Side-chain replacements in a minibinder against a Porticoccus recombinase domain

The site on this target, a resolvase/invertase-type recombinase catalytic domain-containing protein from Porticoccus sp., poses a mixed chemical problem. A binder must cover a largely nonpolar helical face, satisfy the backbone of an exposed strand edge and accommodate the charged residues around both. Every structure and outcome here comes from computational prediction rather than experiment.

Target sequence: MNKLRVYISHSIRGIKGSEATHDEMSANNAKAIEFCQELKVGCPDVDFYCPAEHDEFVSLAYENEILTDVQILEIDCRIINDRHLMLAWEPDKHTSNGMMVELVHAAIAGVEIAVVKTVDQAVKVINAVQLRRLR

Starting 94-residue binder: MSLEELYSRAEKILFELPESEEIELSSEKAEKAKKLAEEAPNRYGRIIIRALIIAFAYLEAKGEPFTEEEEEHIIKYFIEKGKKTRFTEVDDDD

Structure prediction before any mutation:
Amino acid sequence: MNKLRVYISHSIRGIKGSEATHDEMSANNAKAIEFCQELKVGCPDVDFYCPAEHDEFVSLAYENEILTDVQILEIDCRIINDRHLMLAWEPDKHTSNGMMVELVHAAIAGVEIAVVKTVDQAVKVINAVQLRRLR
Amino acid sequence: MSLEELYSRAEKILFELPESEEIELSSEKAEKAKKLAEEAPNRYGRIIIRALIIAFAYLEAKGEPFTEEEEEHIIKYFIEKGKKTRFTEVDDDD
């Protein structure tokens, strides 16, 4: 059985939206990376994709006007197409516009969705999904 | 416009939601969104409805609105697509 492939949907700007500073966005990305690292420890047989881990590439593409934020979101949605599960990480119960688009896209593509606040909740969901994949 | 073309156009507009983040909903549209969300099968359906209402407001602001009949078709389409998706929400009672 191939590894479960999981996409982690998270907000970069958080509850401040367009008013988030660069430092706040950097801190939010760091938190998302920590969330993903804890999941990798708790679920070592799972293939996680975390957008925050690719921040340098994405930031350079955006800042140098190589890619727009719409194009970046479209690429993330294409990555979602190849996933079994989307984890929507909402520690503040806030769904950003980008997360909203990703959630709608996952639903249309038939990718299972789980909305979680904590690592423990995410691990519980992943374990349940792994059990359903047993024959 | 065929229904298939209508749904495809609606999907494309959803990618513009980050750009429409500053669109404020009128009290009327916010109430419409709330009432439609009550028909949603789960919280995911509420997210879909909120996203669509913001997208409709975005198009209206650009002078390219969908008709009310078109909006109704779009909402039903996305809700039906989402019903087939397994959705788990681990949340405190809100």

Initially, binder helices 1, 3 and 4 lie against the target helix carrying M100, V104 and I108, while binder residues 86 to 90 pair with the target strand at I113 and V115. Each candidate is made from the running best and compared with it, and replacements are carried forward only where stated.

Binding under P18L is predicted to be preserved. The proline in binder helix 1 only grazes target N97, whereas leucine reaches target D69 and L73. The added packing brings no evident advantage.

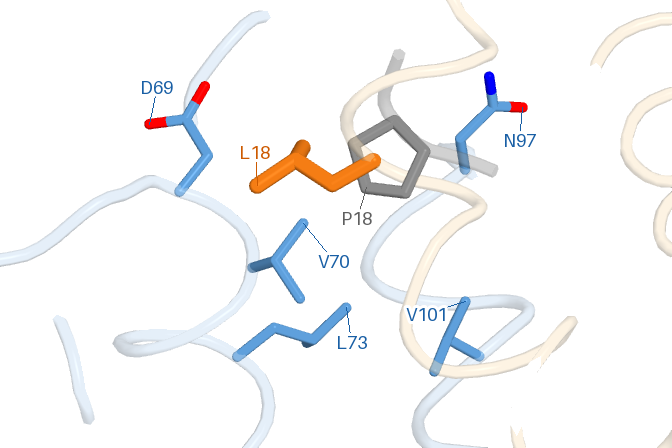
Binder replacement P18L near target D69, L73 and N97, with the old side chain gray, the new one orange and target residues blue. Throughout, dashed lines are the polar contacts of just the one model drawn; the text counts only contacts that most of the models share.

Upon Y44R+R86Q+V90R, the complex is predicted to form far less readily, and no reliable pose emerges. Beforehand, binder Y44 in helix 3 rests on target L103, V104 and A107, while binder R86 and V90 bond to the target strand's backbone. Arginine at 44 or 90 may bring charge into unsuitable surroundings, but the three effects cannot be separated.

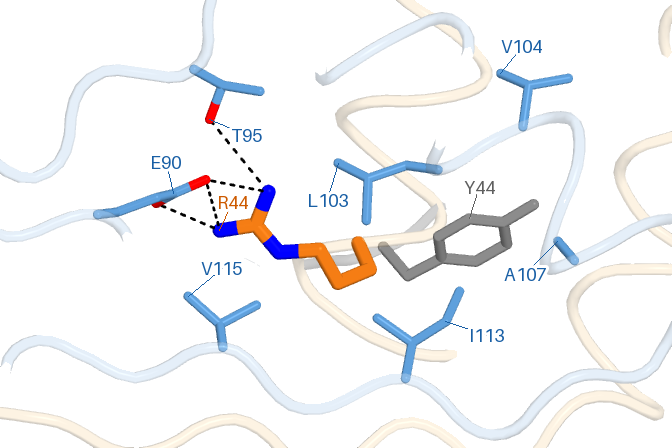
Binder replacement Y44R with target L103, V104, A107 and I113.

If E11R is applied, predicted binding stays about level. The helix 1 glutamate lies against target I108; arginine instead forms a salt bridge with target E74 and touches C77 and V101. Binder F15 loses target E74 and C77, however, and binder T85 loses its hydrogen bond to target A107, so gains and losses may cancel.

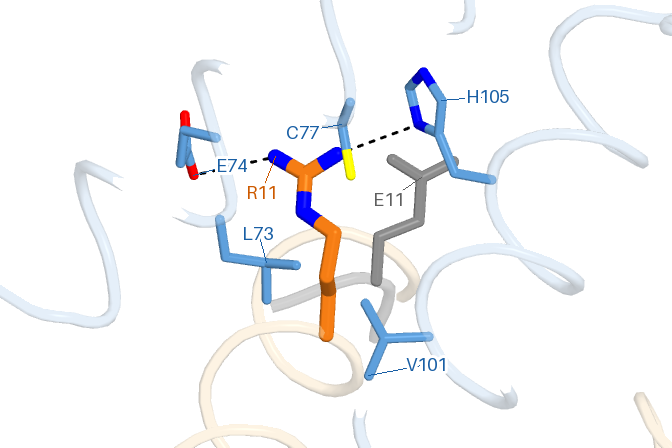
Binder replacement E11R with target E74, C77 and V101, the old binder superimposed on the new pose.

The change E21D+I47V+V90M tightens the binder's predicted hold. In a binder loop, D21 hydrogen-bonds to target N97 where glutamate had no steady partner, and V47 in helix 3 settles on target M100, which isoleucine only brushed. Binder M90 keeps the backbone bond to target V115 and extends its packing from Q121 to V116, K124 and V125. Any of these could contribute, and all are carried forward in the new running best.

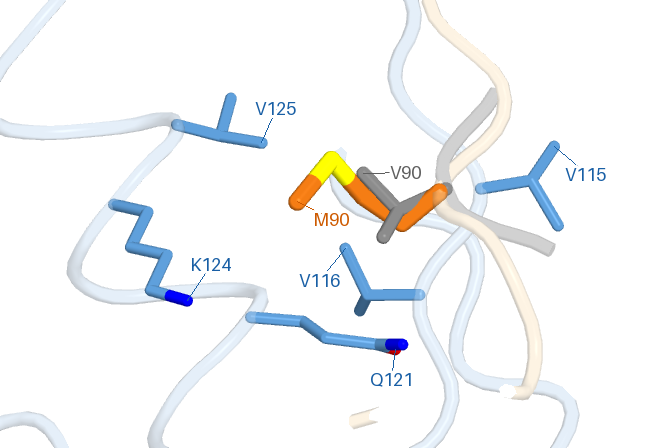
Binder replacement V90M with target V115, V116, Q121, K124 and V125.

F15V+A51M+D92Q leaves predicted affinity about as it is. Binder F15 in helix 1 covers target E74, C77 and H105, of which valine keeps only E74. Binder M51 meets target M100 as alanine did, and Q92 gives up the aspartate's salt bridges with target K93 and K117. The contacts do not explain why these losses cost so little.

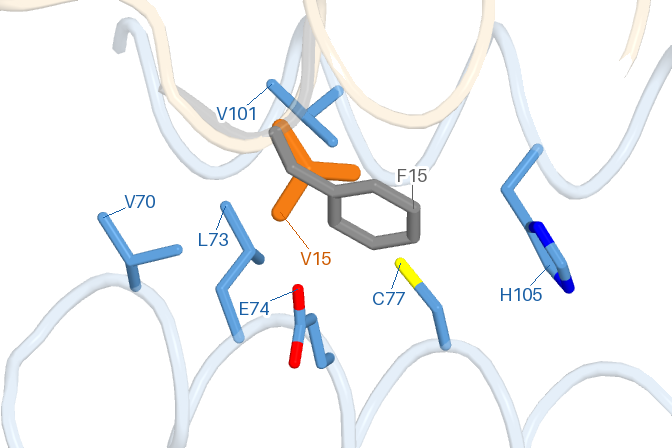
Binder replacement F15V with target E74, C77 and H105.

With P18E+R86L+F87Y, the candidate is predicted to bind more weakly than the running best. Binder E18 gains contact with target L73 and a hydrogen bond to the G98 backbone. Binder L86 keeps its backbone bond to target I113 but loses both packing and like-charge proximity with R132. Binder Y87 covers target I113 and V115 as phenylalanine did, while binder M90 loses target V116. The cost might come from placing a carboxylate or hydroxyl against nonpolar surface, though no replacement is isolated.

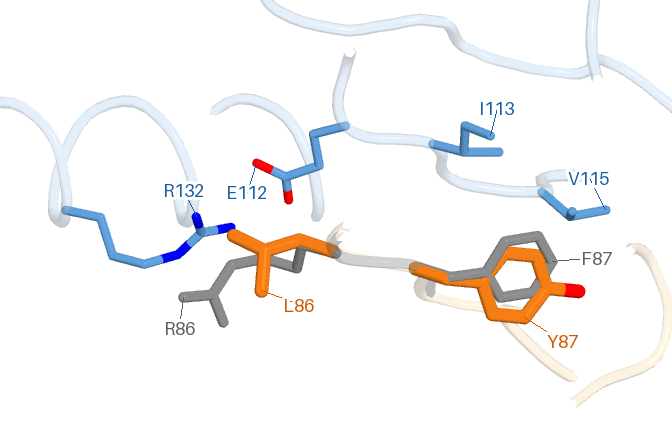
Binder replacements R86L+F87Y with target E112, I113, V115 and R132.

Binding under F15G+E16F+M90F is predicted to be impaired. Glycine removes the binder's ring from target E74, C77 and H105 and may also destabilize helix 1. Binder F16 packs on target V70, which glutamate scarcely reached, but F90 loses the backbone bond to target V115 and the contact with K124. Either the helix or the strand pairing could account for the decline.

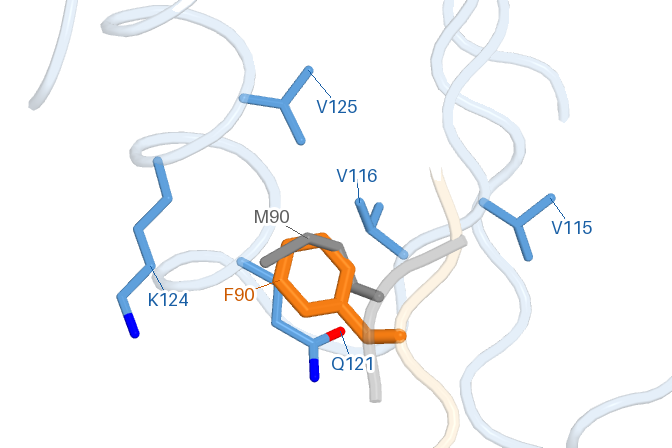
Binder replacement M90F with target V115, V116, Q121, K124 and V125.

Upon F78E, the modelled complex forms less readily. The phenylalanine in binder helix 4 covers target V104 and I108, whereas glutamate finds no lasting contact. The pose shifts, and binder Y44 and T85 both leave target A107. New contacts elsewhere do not compensate, suggesting that this nonpolar patch needs a hydrophobic partner to seat the binder.

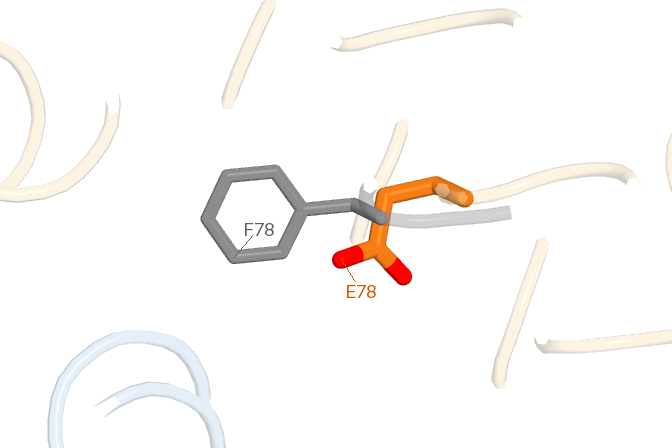
Binder replacement F78E, the old binder superimposed on the new pose, with no target residue near enough to draw.

If L14I+F15Y+T88I is applied, predicted binding goes down. In binder helix 1, I14 packs on target V101 and V104, which leucine touched only lightly, and Y15 adds a hydrogen bond to target H105. In the binder strand, I88 keeps the backbone pairing and also reaches target V125. These apparent gains leave the decline unexplained.

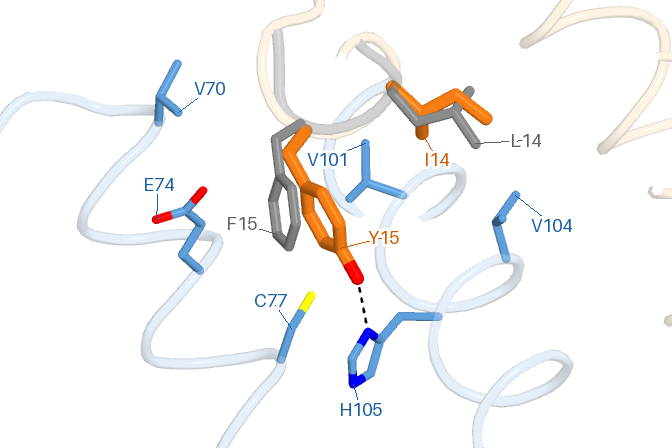
Binder replacements L14I+F15Y with target E74, C77, V101, V104 and H105.

The change L17D+F78D+R86L makes the predicted hold far looser, leaving no dependable pose. Binder L17 in helix 1 had covered target V101, and F78 had covered target V104 and I108. Burying aspartates there would be costly, consistent with F78E. R86L appeared earlier in a candidate that kept a pose, so the aspartates are the likelier cause.

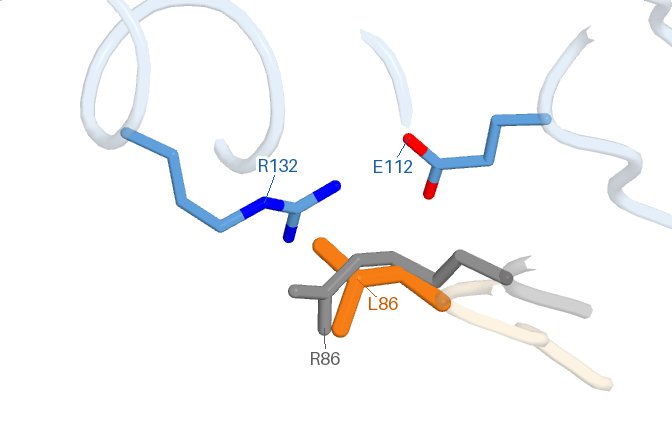
Binder replacement R86L with target E112 and R132.

K81F leaves predicted affinity essentially unchanged. The lysine in binder helix 4 already lies on target I108, and phenylalanine adds A107. The lysine's hydrocarbon stem may supply all the cover needed here.

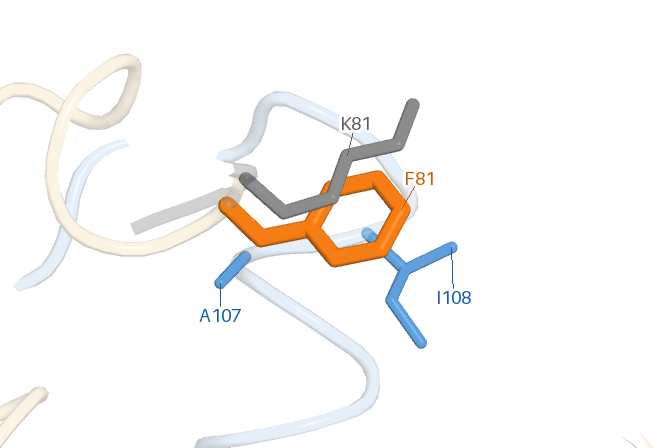
Binder replacement K81F with target A107 and I108.

With E11Q+E19R+D92Y, the candidate is predicted to bind more strongly than the running best. Binder Q11 loses the glutamate's contacts with target H105 and I108, and Y92 trades salt bridges with target K93 and K117 for packing on Q121. In helix 1, R19 forms a salt bridge with target D69 where glutamate had no stable contact, and binder F15 and L17 extend their packing. Reversing the charge beside an acidic residue is a plausible but unisolated cause. All three replacements are carried forward.

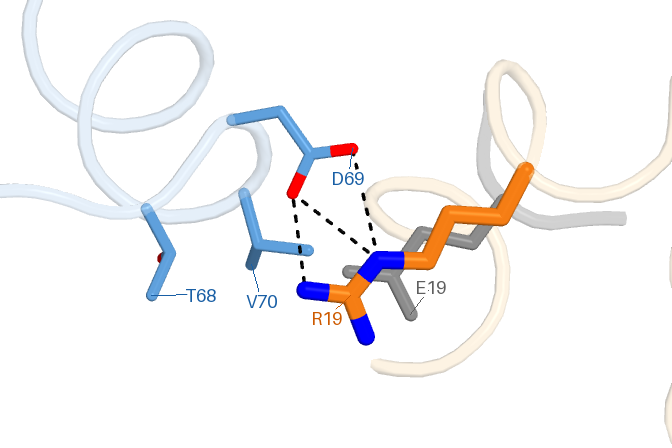
Binder replacement E19R with target T68, D69 and V70.

Binding under Y44L is predicted to be greatly improved. In the running best, binder Y44 packs only on target A107, whereas leucine also reaches I113. Binder Q11 gains a hydrogen bond to target H105, and binder E16 and T85 gain packing on target V70 and I113, respectively. A smaller, wholly nonpolar side chain probably fits better between the target's helix and strand, letting the rest settle. Y44L is carried forward.

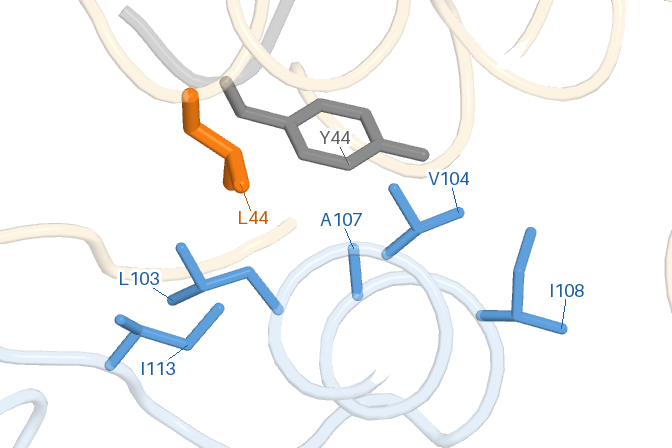
Binder replacement Y44L with target L103, V104, A107, I108 and I113.

Upon E16S, the complex is predicted to form far less readily. The helix 1 glutamate lies against target V70, which serine hardly reaches. Binder R19 also loses target V70 and its salt bridge with D69, and binder L17 leaves target M100. The longer, more helix-favoring glutamate may keep this whole stretch in position.

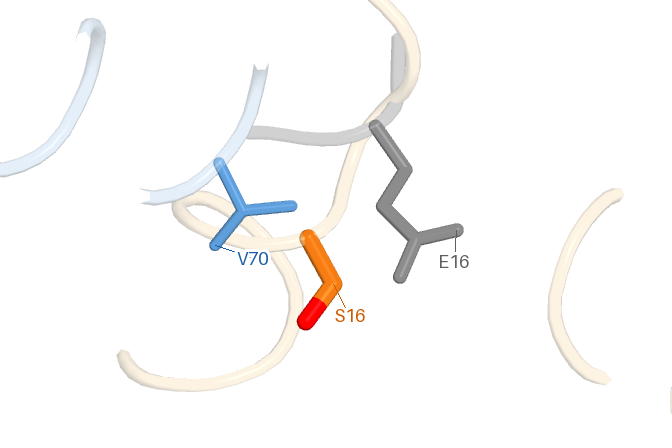
Binder replacement E16S with target V70.

If I48V is applied, predicted binding goes down. In binder helix 3, isoleucine only skims target V104 and A107, and valine packs on V104, but binder Q11 loses its hydrogen bond to target H105. The local contacts do not explain the decline; the extra carbon may support the binder's own packing.

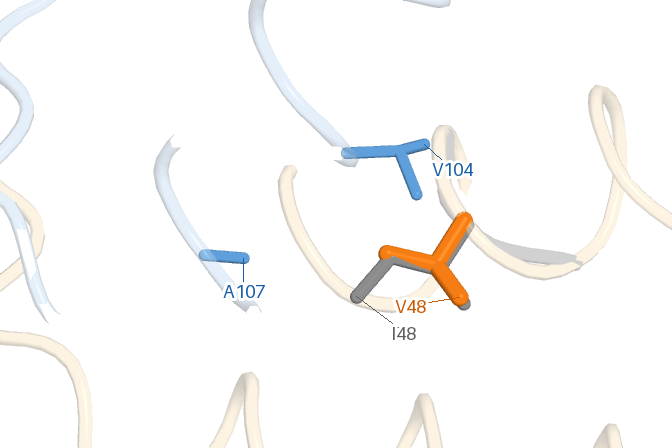
Binder replacement I48V with target V104 and A107.

The change M90V makes the predicted hold neither appreciably tighter nor looser. Valine keeps the backbone bond to target V115 and the packing on Q121, but gives up V116, K124 and V125. Methionine's longer reach therefore seems dispensable in this background, which cautions against crediting it with the earlier gain.

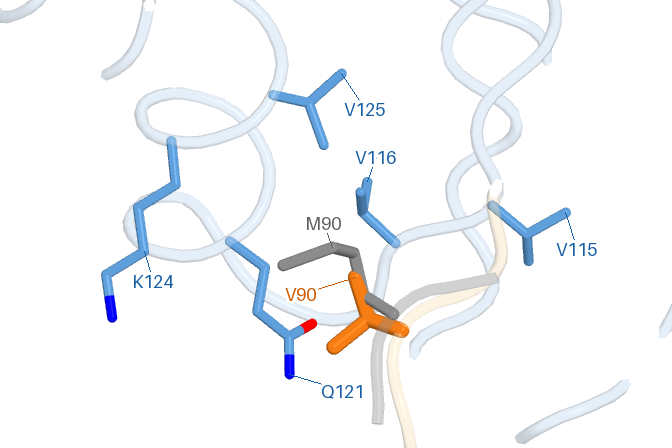
Binder replacement M90V with target V115, V116, Q121, K124 and V125.

The best design overall carries E11Q+E19R+E21D+Y44L+I47V+V90M+D92Y. It has a confidently modelled interface and is predicted to bind far better than the starting binder.

Final sequence: MSLEELYSRAQKILFELPRSDEIELSSEKAEKAKKLAEEAPNRLGRVIIRALIIAFAYLEAKGEPFTEEEEEHIIKYFIEKGKKTRFTEMDYDD

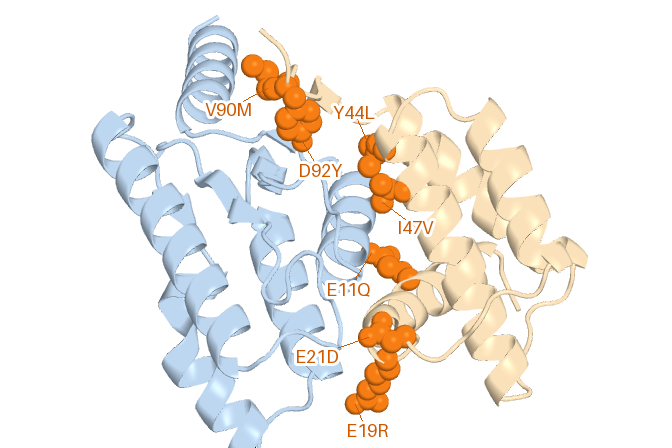
The final complex, with the target pale blue, the binder pale orange and side chains that differ from the start as orange spheres.

For this target, the predictions favor well-fitted nonpolar side chains over the helical face: leucine at binder 44 against target A107 and I113, phenylalanine at 78 against target V104 and I108, and isoleucine kept at 48. Binder L17 and V47 complete the cover over target M100. At the rim, the predictions favor keeping binder E16 against target V70. Binder R19 opposite target D69 and D21 beside target N97 also appear suitable, although both arrived with other replacements. Binder residues 86 to 90 are best kept paired with the backbone of target I113 and V115, with either valine or methionine at 90.

The predictions disfavor acidic side chains on the nonpolar face, especially at binder 78, and the shorter serine at 16 or valine at 48. Extra contact alone, as with leucine at 18 or phenylalanine at 81, brings no predicted benefit.